Substitutions in a minibinder against a Halobacteriales universal stress protein

The starting design is a 65-residue minibinder that lays its sixth strand alongside a strand of its target, a universal stress protein from Halobacteriales. All structures and outcomes here are computed predictions, untested by experiment.

Target sequence: MRQTSDVDIVVATDGSEAASRGVDHALAIAETWDATVHALTVVPVPDDHATALPSAGREQADRRGQTLVLSVAARALDRDLCAETAVRYGRPHRVIASYADEVGANLIVLGGRENADYQGSMASRVAMATDRNVAPM

Starting design: MKVRLPNIEFEFDDDGDLISAVMLDDELADGEEAEPPYRTKNGEKLAIYMRRENGTIILEFFELR

Binder Ile57, Leu59 and Phe61 form backbone hydrogen bonds along target residues Asn106 to Gly112. On one side, binder Ile8, Leu18 and Ala21 cover the target helix bearing His25, Ile29 and Trp33; on the other, binder Ile58 and Glu60 meet the helix bearing Ala123. Every substitution below is in the binder.

Trial 1 changes methionine 23 to arginine and leucine 46 to tyrosine, which is predicted to boost affinity. Arg23, in strand 3, keeps methionine's contact with target Trp33, while Tyr46, in strand 5, reaches target His25, which leucine did not. The added aromatic contact may contribute. Both are carried forward.

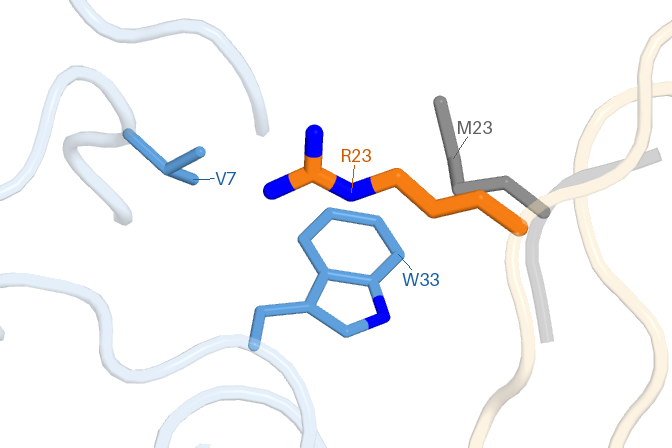
Methionine 23 to arginine near target Val7 and Trp33, with the old side chain gray, the new one orange and target residues blue. Only one of the repeated predictions is pictured each time, with dashes for its possible hydrogen bonds; the discussion ignores those that don't recur across predictions.

Trial 2, arginine 23 to isoleucine with tyrosine 46 to phenylalanine, greatly hurts predicted binding. The complex cannot be placed reliably. Branched isoleucine may suit target Trp33 less than flexible arginine or methionine, but the loss of tyrosine's hydroxyl could also matter.

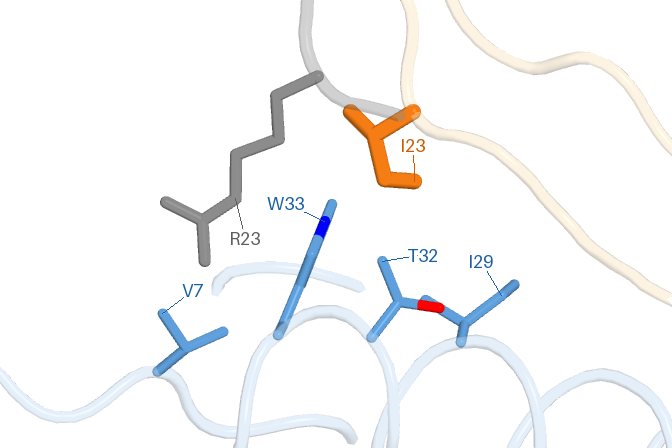
Arginine 23 to isoleucine near target Ile29, Thr32 and Trp33.

In trial 3, tyrosine 46 to glutamate with phenylalanine 61 to threonine performs worse in the model than the best design so far. Glu46 trades target His25 for a salt bridge with Arg21. Thr61 hydrogen-bonds to target His25 but loses Ile29 and Val109, suggesting that polar bonds cannot replace the ring's hydrophobic contact.

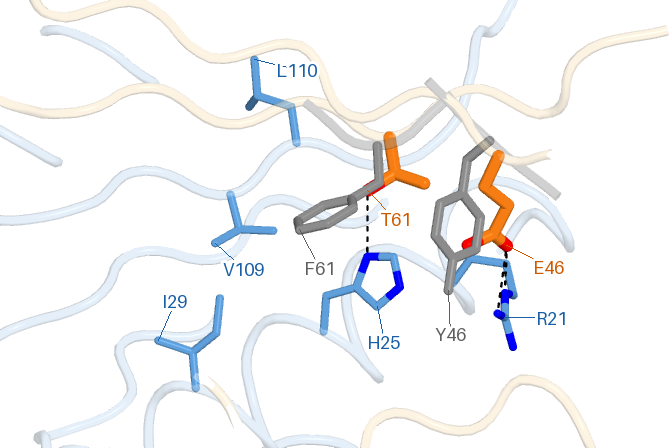
Tyrosine 46 to glutamate and phenylalanine 61 to threonine near target Arg21, His25 and Val109.

Trial 4 combines alanine 21 to tyrosine, proline 36 to leucine and isoleucine 58 to leucine, and is expected to reduce affinity sharply. No dependable arrangement emerges. Tyrosine may crowd target Ile29, and leucine may fit less well than Ile58 between target Ile108 and Val126. The effect of replacing Pro36, beside target Tyr118, is unclear.

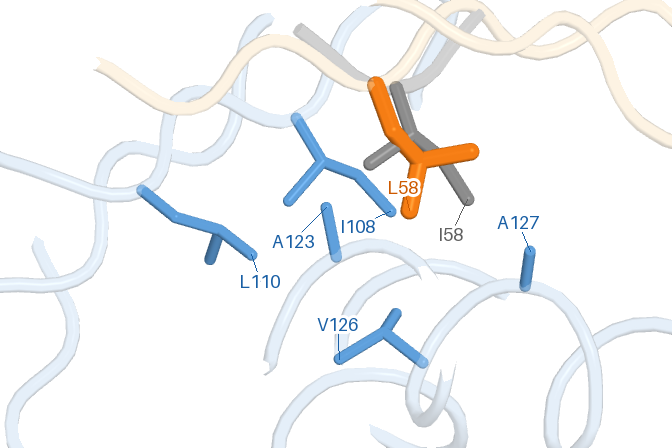
Isoleucine 58 to leucine among target Ile108, Ala123, Val126 and Ala127.

In trial 5, isoleucine 8 to lysine, alanine 21 to histidine and isoleucine 57 to arginine badly hurt computed binding. The binder's position becomes uncertain. The original side chains touched target Trp33, Ile29 and Leu107 respectively, a hydrophobic surface probably ill suited to polar replacements.

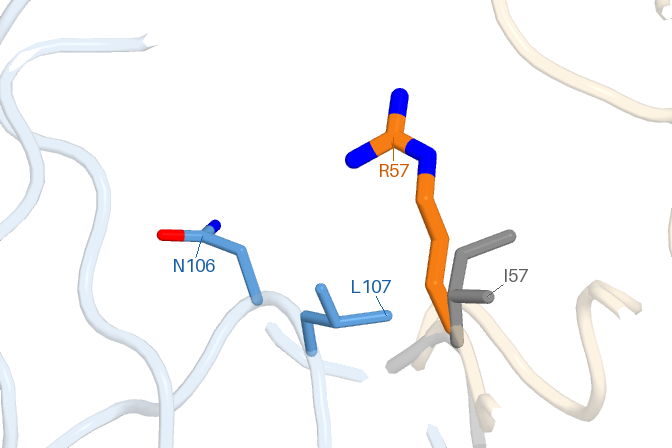
Isoleucine 57 to arginine near target Asn106 and Leu107.

Trial 6, with threonine 56 to phenylalanine, phenylalanine 62 to threonine and glutamate 63 to arginine, is predicted to perform far worse. No trustworthy structure results. Thr56 had hydrogen-bonded to target Ala105, and Phe62 had touched Tyr118. Reversing the charge of Glu63, salt-bridged to target Arg21, could add repulsion.

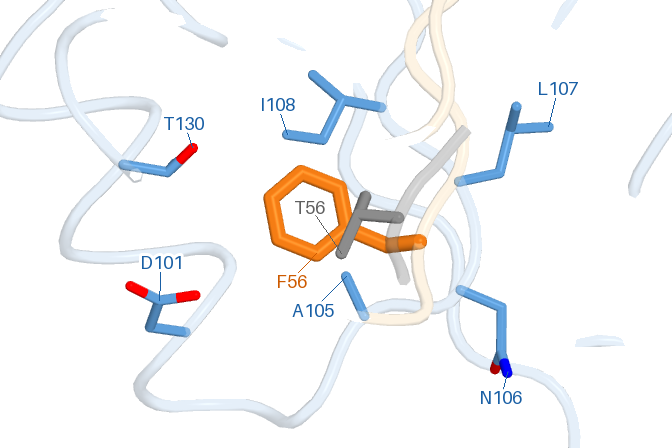
Threonine 56 to phenylalanine near target Ala105, Leu107 and Ile108.

Trial 7 brings aspartate 17 to asparagine, proline 36 to alanine and asparagine 54 to arginine, which are expected to boost affinity greatly. Loop residue 17 stays off the interface, and Ala36, in strand 4, gives up target Tyr118. Where asparagine only grazed target Thr130, the longer Arg54 reaches from its loop to Val134. Their separate contributions are unknown, and all are carried forward.

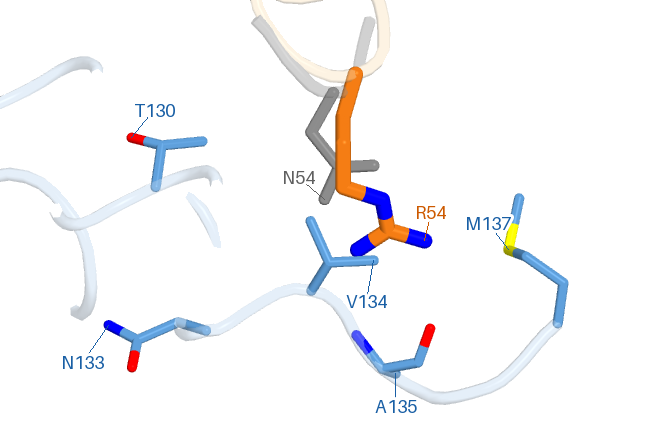
Asparagine 54 to arginine near target Thr130 and Val134.

In trial 8, glutamate 35 to valine with arginine 54 to glycine is roughly neutral for predicted binding and is not kept. The binder shifts, Val35 in strand 4 moves from target Tyr118 to Val126 and Ala129, and Gly54 loses Val134. A new salt bridge from binder Glu33 to target Arg125 may help compensate.

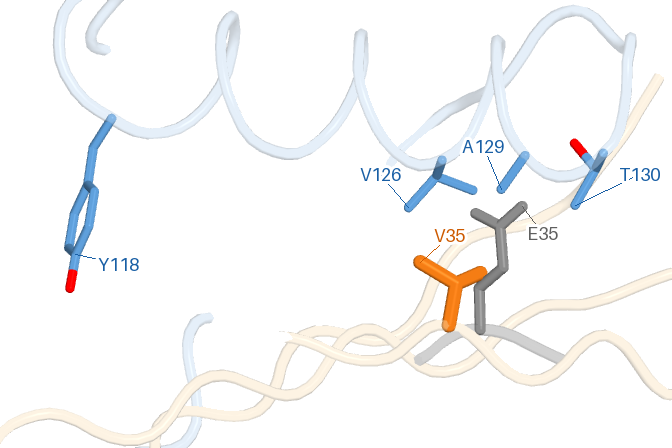
Glutamate 35 to valine near target Tyr118, Val126 and Ala129.

Trial 9, phenylalanine 61 to tyrosine with arginine 65 to serine, fares far worse in the model. Tyr61 retains target His25 but loses Val109 and the backbone pairing with Gly112. Terminal Arg65 had only brushed target Glu114, so a poorly accommodated hydroxyl at 61 seems the likelier cause.

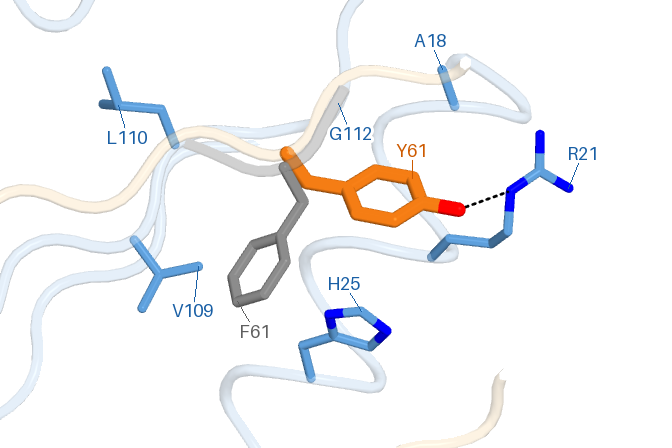
Phenylalanine 61 to tyrosine near target His25, Val109 and Gly112.

Trial 10 makes threonine 56 to isoleucine and phenylalanine 62 to alanine, with little change in predicted affinity. Ile56 keeps target Ile108 but drops the hydrogen bond to Ala105, and Ala62 loses Tyr118 and Ser121. These contacts, at opposite ends of strand 6, appear dispensable. Neither substitution is kept.

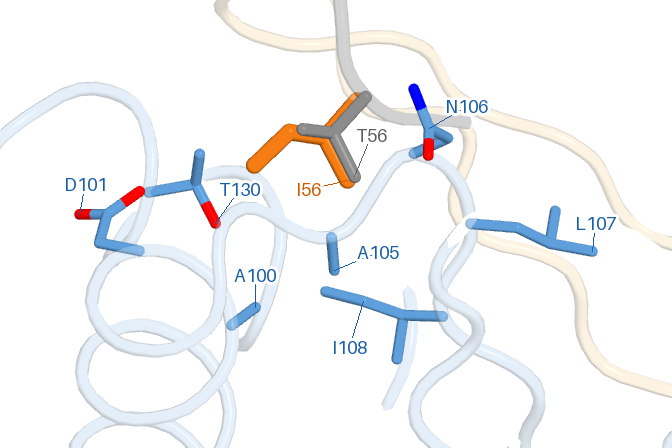
Threonine 56 to isoleucine near target Ala105 and Ile108.

In trial 11, alanine 21 to serine with glutamate 35 to methionine hurts computed binding. Ser21, in strand 3, adds a hydrogen bond to target Trp33 but loses Ile29, while Met35 leaves Tyr118. Since residue 35 left Tyr118 harmlessly in trial 8, the lost nonpolar contact at 21 may matter more.

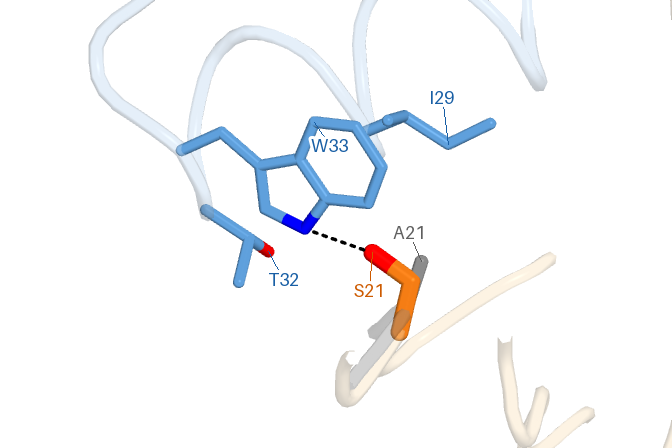
Alanine 21 to serine near target Ile29 and Trp33.

Trial 12, leucine 18 to lysine with glutamate 35 to alanine, is predicted to fall far below the best design so far. Ala35 loses target Tyr118, and Lys18 abandons His25, Ala28 and Ile29, which binder Ile19 partly takes over. That largely nonpolar patch probably disfavors a charged loop residue.

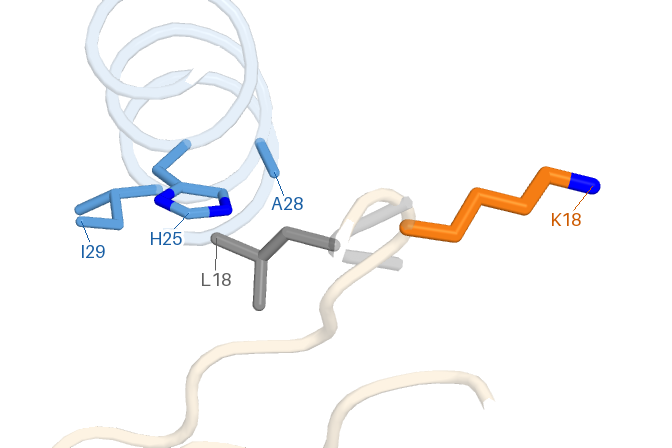
Leucine 18 to lysine near target His25, Ala28 and Ile29.

Trial 13 combines leucine 59 to phenylalanine, phenylalanine 61 to methionine and arginine 65 to glutamine, and is expected to reduce affinity greatly. Phe59 turns from target Leu107 to His25 and Val109, Met61 loses Val109 and the Gly112 pairing, and Gln65 makes no lasting contact. Moving the ring along the strand apparently fits poorly.

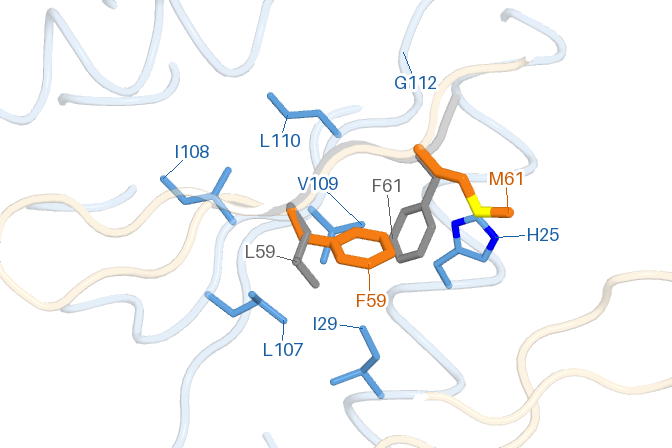
Leucine 59 to phenylalanine and phenylalanine 61 to methionine near target His25, Leu107 and Val109.

In trial 14, tyrosine 46 to valine with arginine 54 to asparagine hurts predicted binding. Tyr46 by now rests against target Arg21, which the shorter valine scarcely reaches. Asn54 exchanges target Val134 for a hydrogen bond to the Thr130 backbone. Lost reach at either position could be responsible.

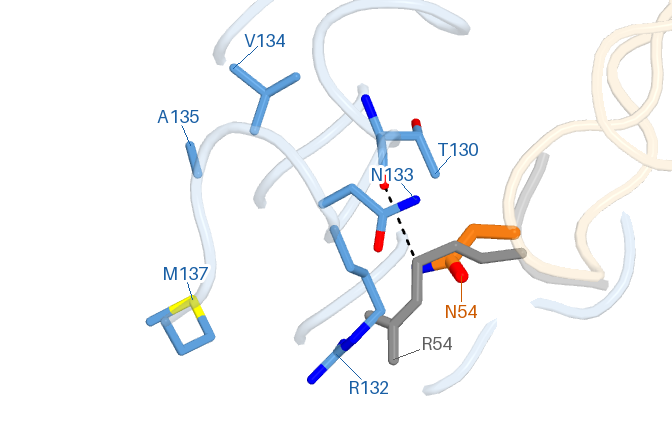
Arginine 54 to asparagine near target Thr130 and Val134.

Trial 15, glutamate 35 to histidine with tyrosine 49 to lysine, is modelled on par with the best design so far and is not kept. His35 only skims target Tyr118. Lys49, in strand 5, swaps contact with target Tyr118 and Ala123 for hydrogen bonds to Ser121 and Ser124, seemingly an even exchange.

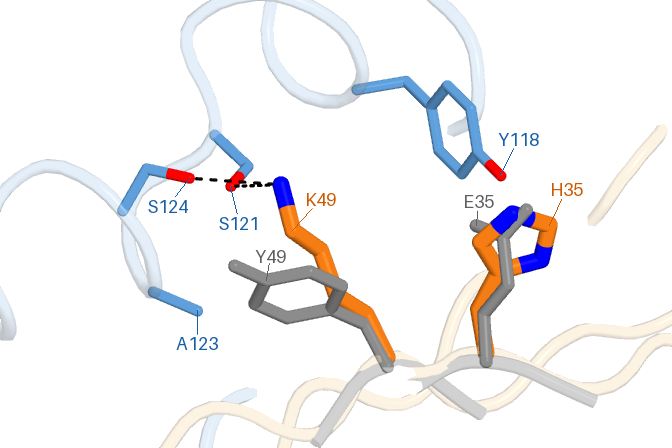
Glutamate 35 to histidine and tyrosine 49 to lysine near target Tyr118, Ser121 and Ser124.

Trial 16 makes isoleucine 58 to glutamine and leucine 59 to serine, which is predicted to reduce affinity steeply. The model finds no convincing placement. The original residues, central in strand 6, covered target Leu107, Ile108 and Val126, and polar side chains are probably costly to bury there.

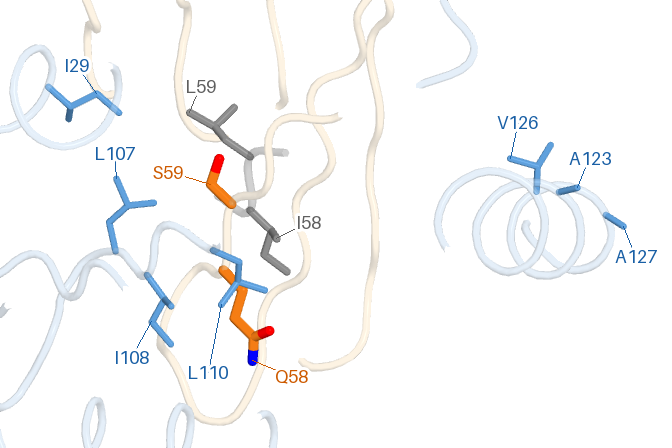
Isoleucine 58 to glutamine and leucine 59 to serine near target Leu107, Ile108 and Val126.

In trial 17, isoleucine 8 to proline with glutamate 53 to aspartate severely hurts computed binding. Pro8 still touches target Trp33, and Asp53 hydrogen-bonds to Thr130 while leaving Asp131, so the contacts explain little. Proline, lacking a backbone hydrogen-bond donor, may disturb strand 2.

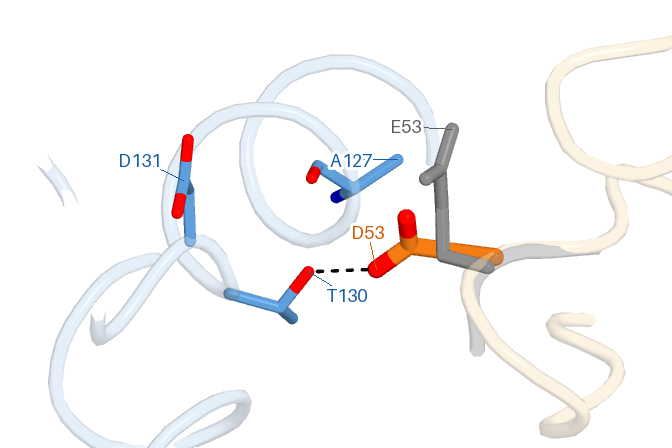
Glutamate 53 to aspartate near target Ala127, Thr130 and Asp131.

Trial 18, glutamate 53 to lysine with isoleucine 57 to leucine, is predicted to perform better than the best design so far. Lys53, in strand 5, removes a like charge beside target Asp131 and hydrogen-bonds to the backbone of Val126 and Ala129, plausibly explaining the gain. Leu57 keeps its backbone pairing but loses target Leu107, and binder Arg54 leaves Val134. Both substitutions are kept.

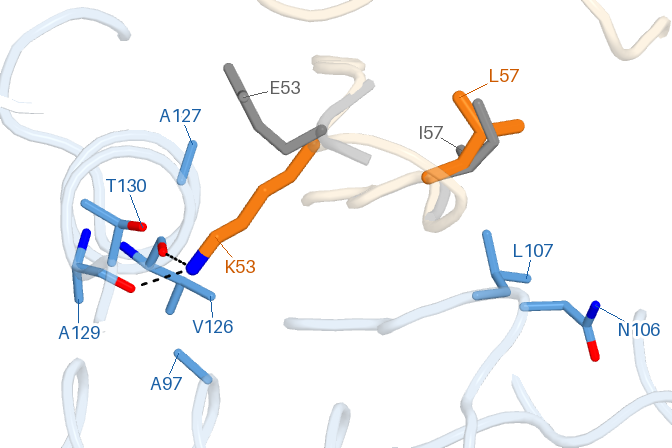
Glutamate 53 to lysine and isoleucine 57 to leucine near target Leu107, Val126 and Ala129.

The best design overall carries the substitutions of trials 1, 7 and 18. It is predicted to bind far better than the start, with a confidently modelled interface.

Final design: MKVRLPNIEFEFDDDGNLISAVRLDDELADGEEAEAPYRTKNGEKYAIYMRRKRGTLILEFFELR

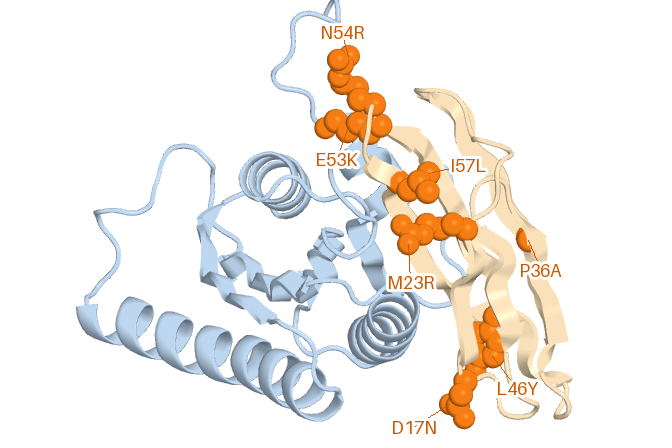
The final complex, with the target pale blue, the binder pale orange and side chains differing from the start as orange spheres.

The predictions favor a binder strand paired with target Asn106 to Gly112, with hydrophobic side chains at binder positions 57 to 59 and phenylalanine at 61. Against the target's His25 to Trp33 helix, they favor binder Ile8, Leu18 and a small, nonpolar Ala21. Around this core, they favor long side chains: binder Arg23 at target Trp33, Tyr46 at Arg21, and Lys53 rather than an acid near Asp131. Arg54 accompanies the large gain, although its contact appears dispensable, and binder positions 35, 49, 56 and 62 tolerate some change.

Because substitutions came in groups, individual roles remain inferences. The predictions argue against polar side chains on the hydrophobic patches, bulk at binder position 21, proline at 8, and any of the tested replacements for Phe61.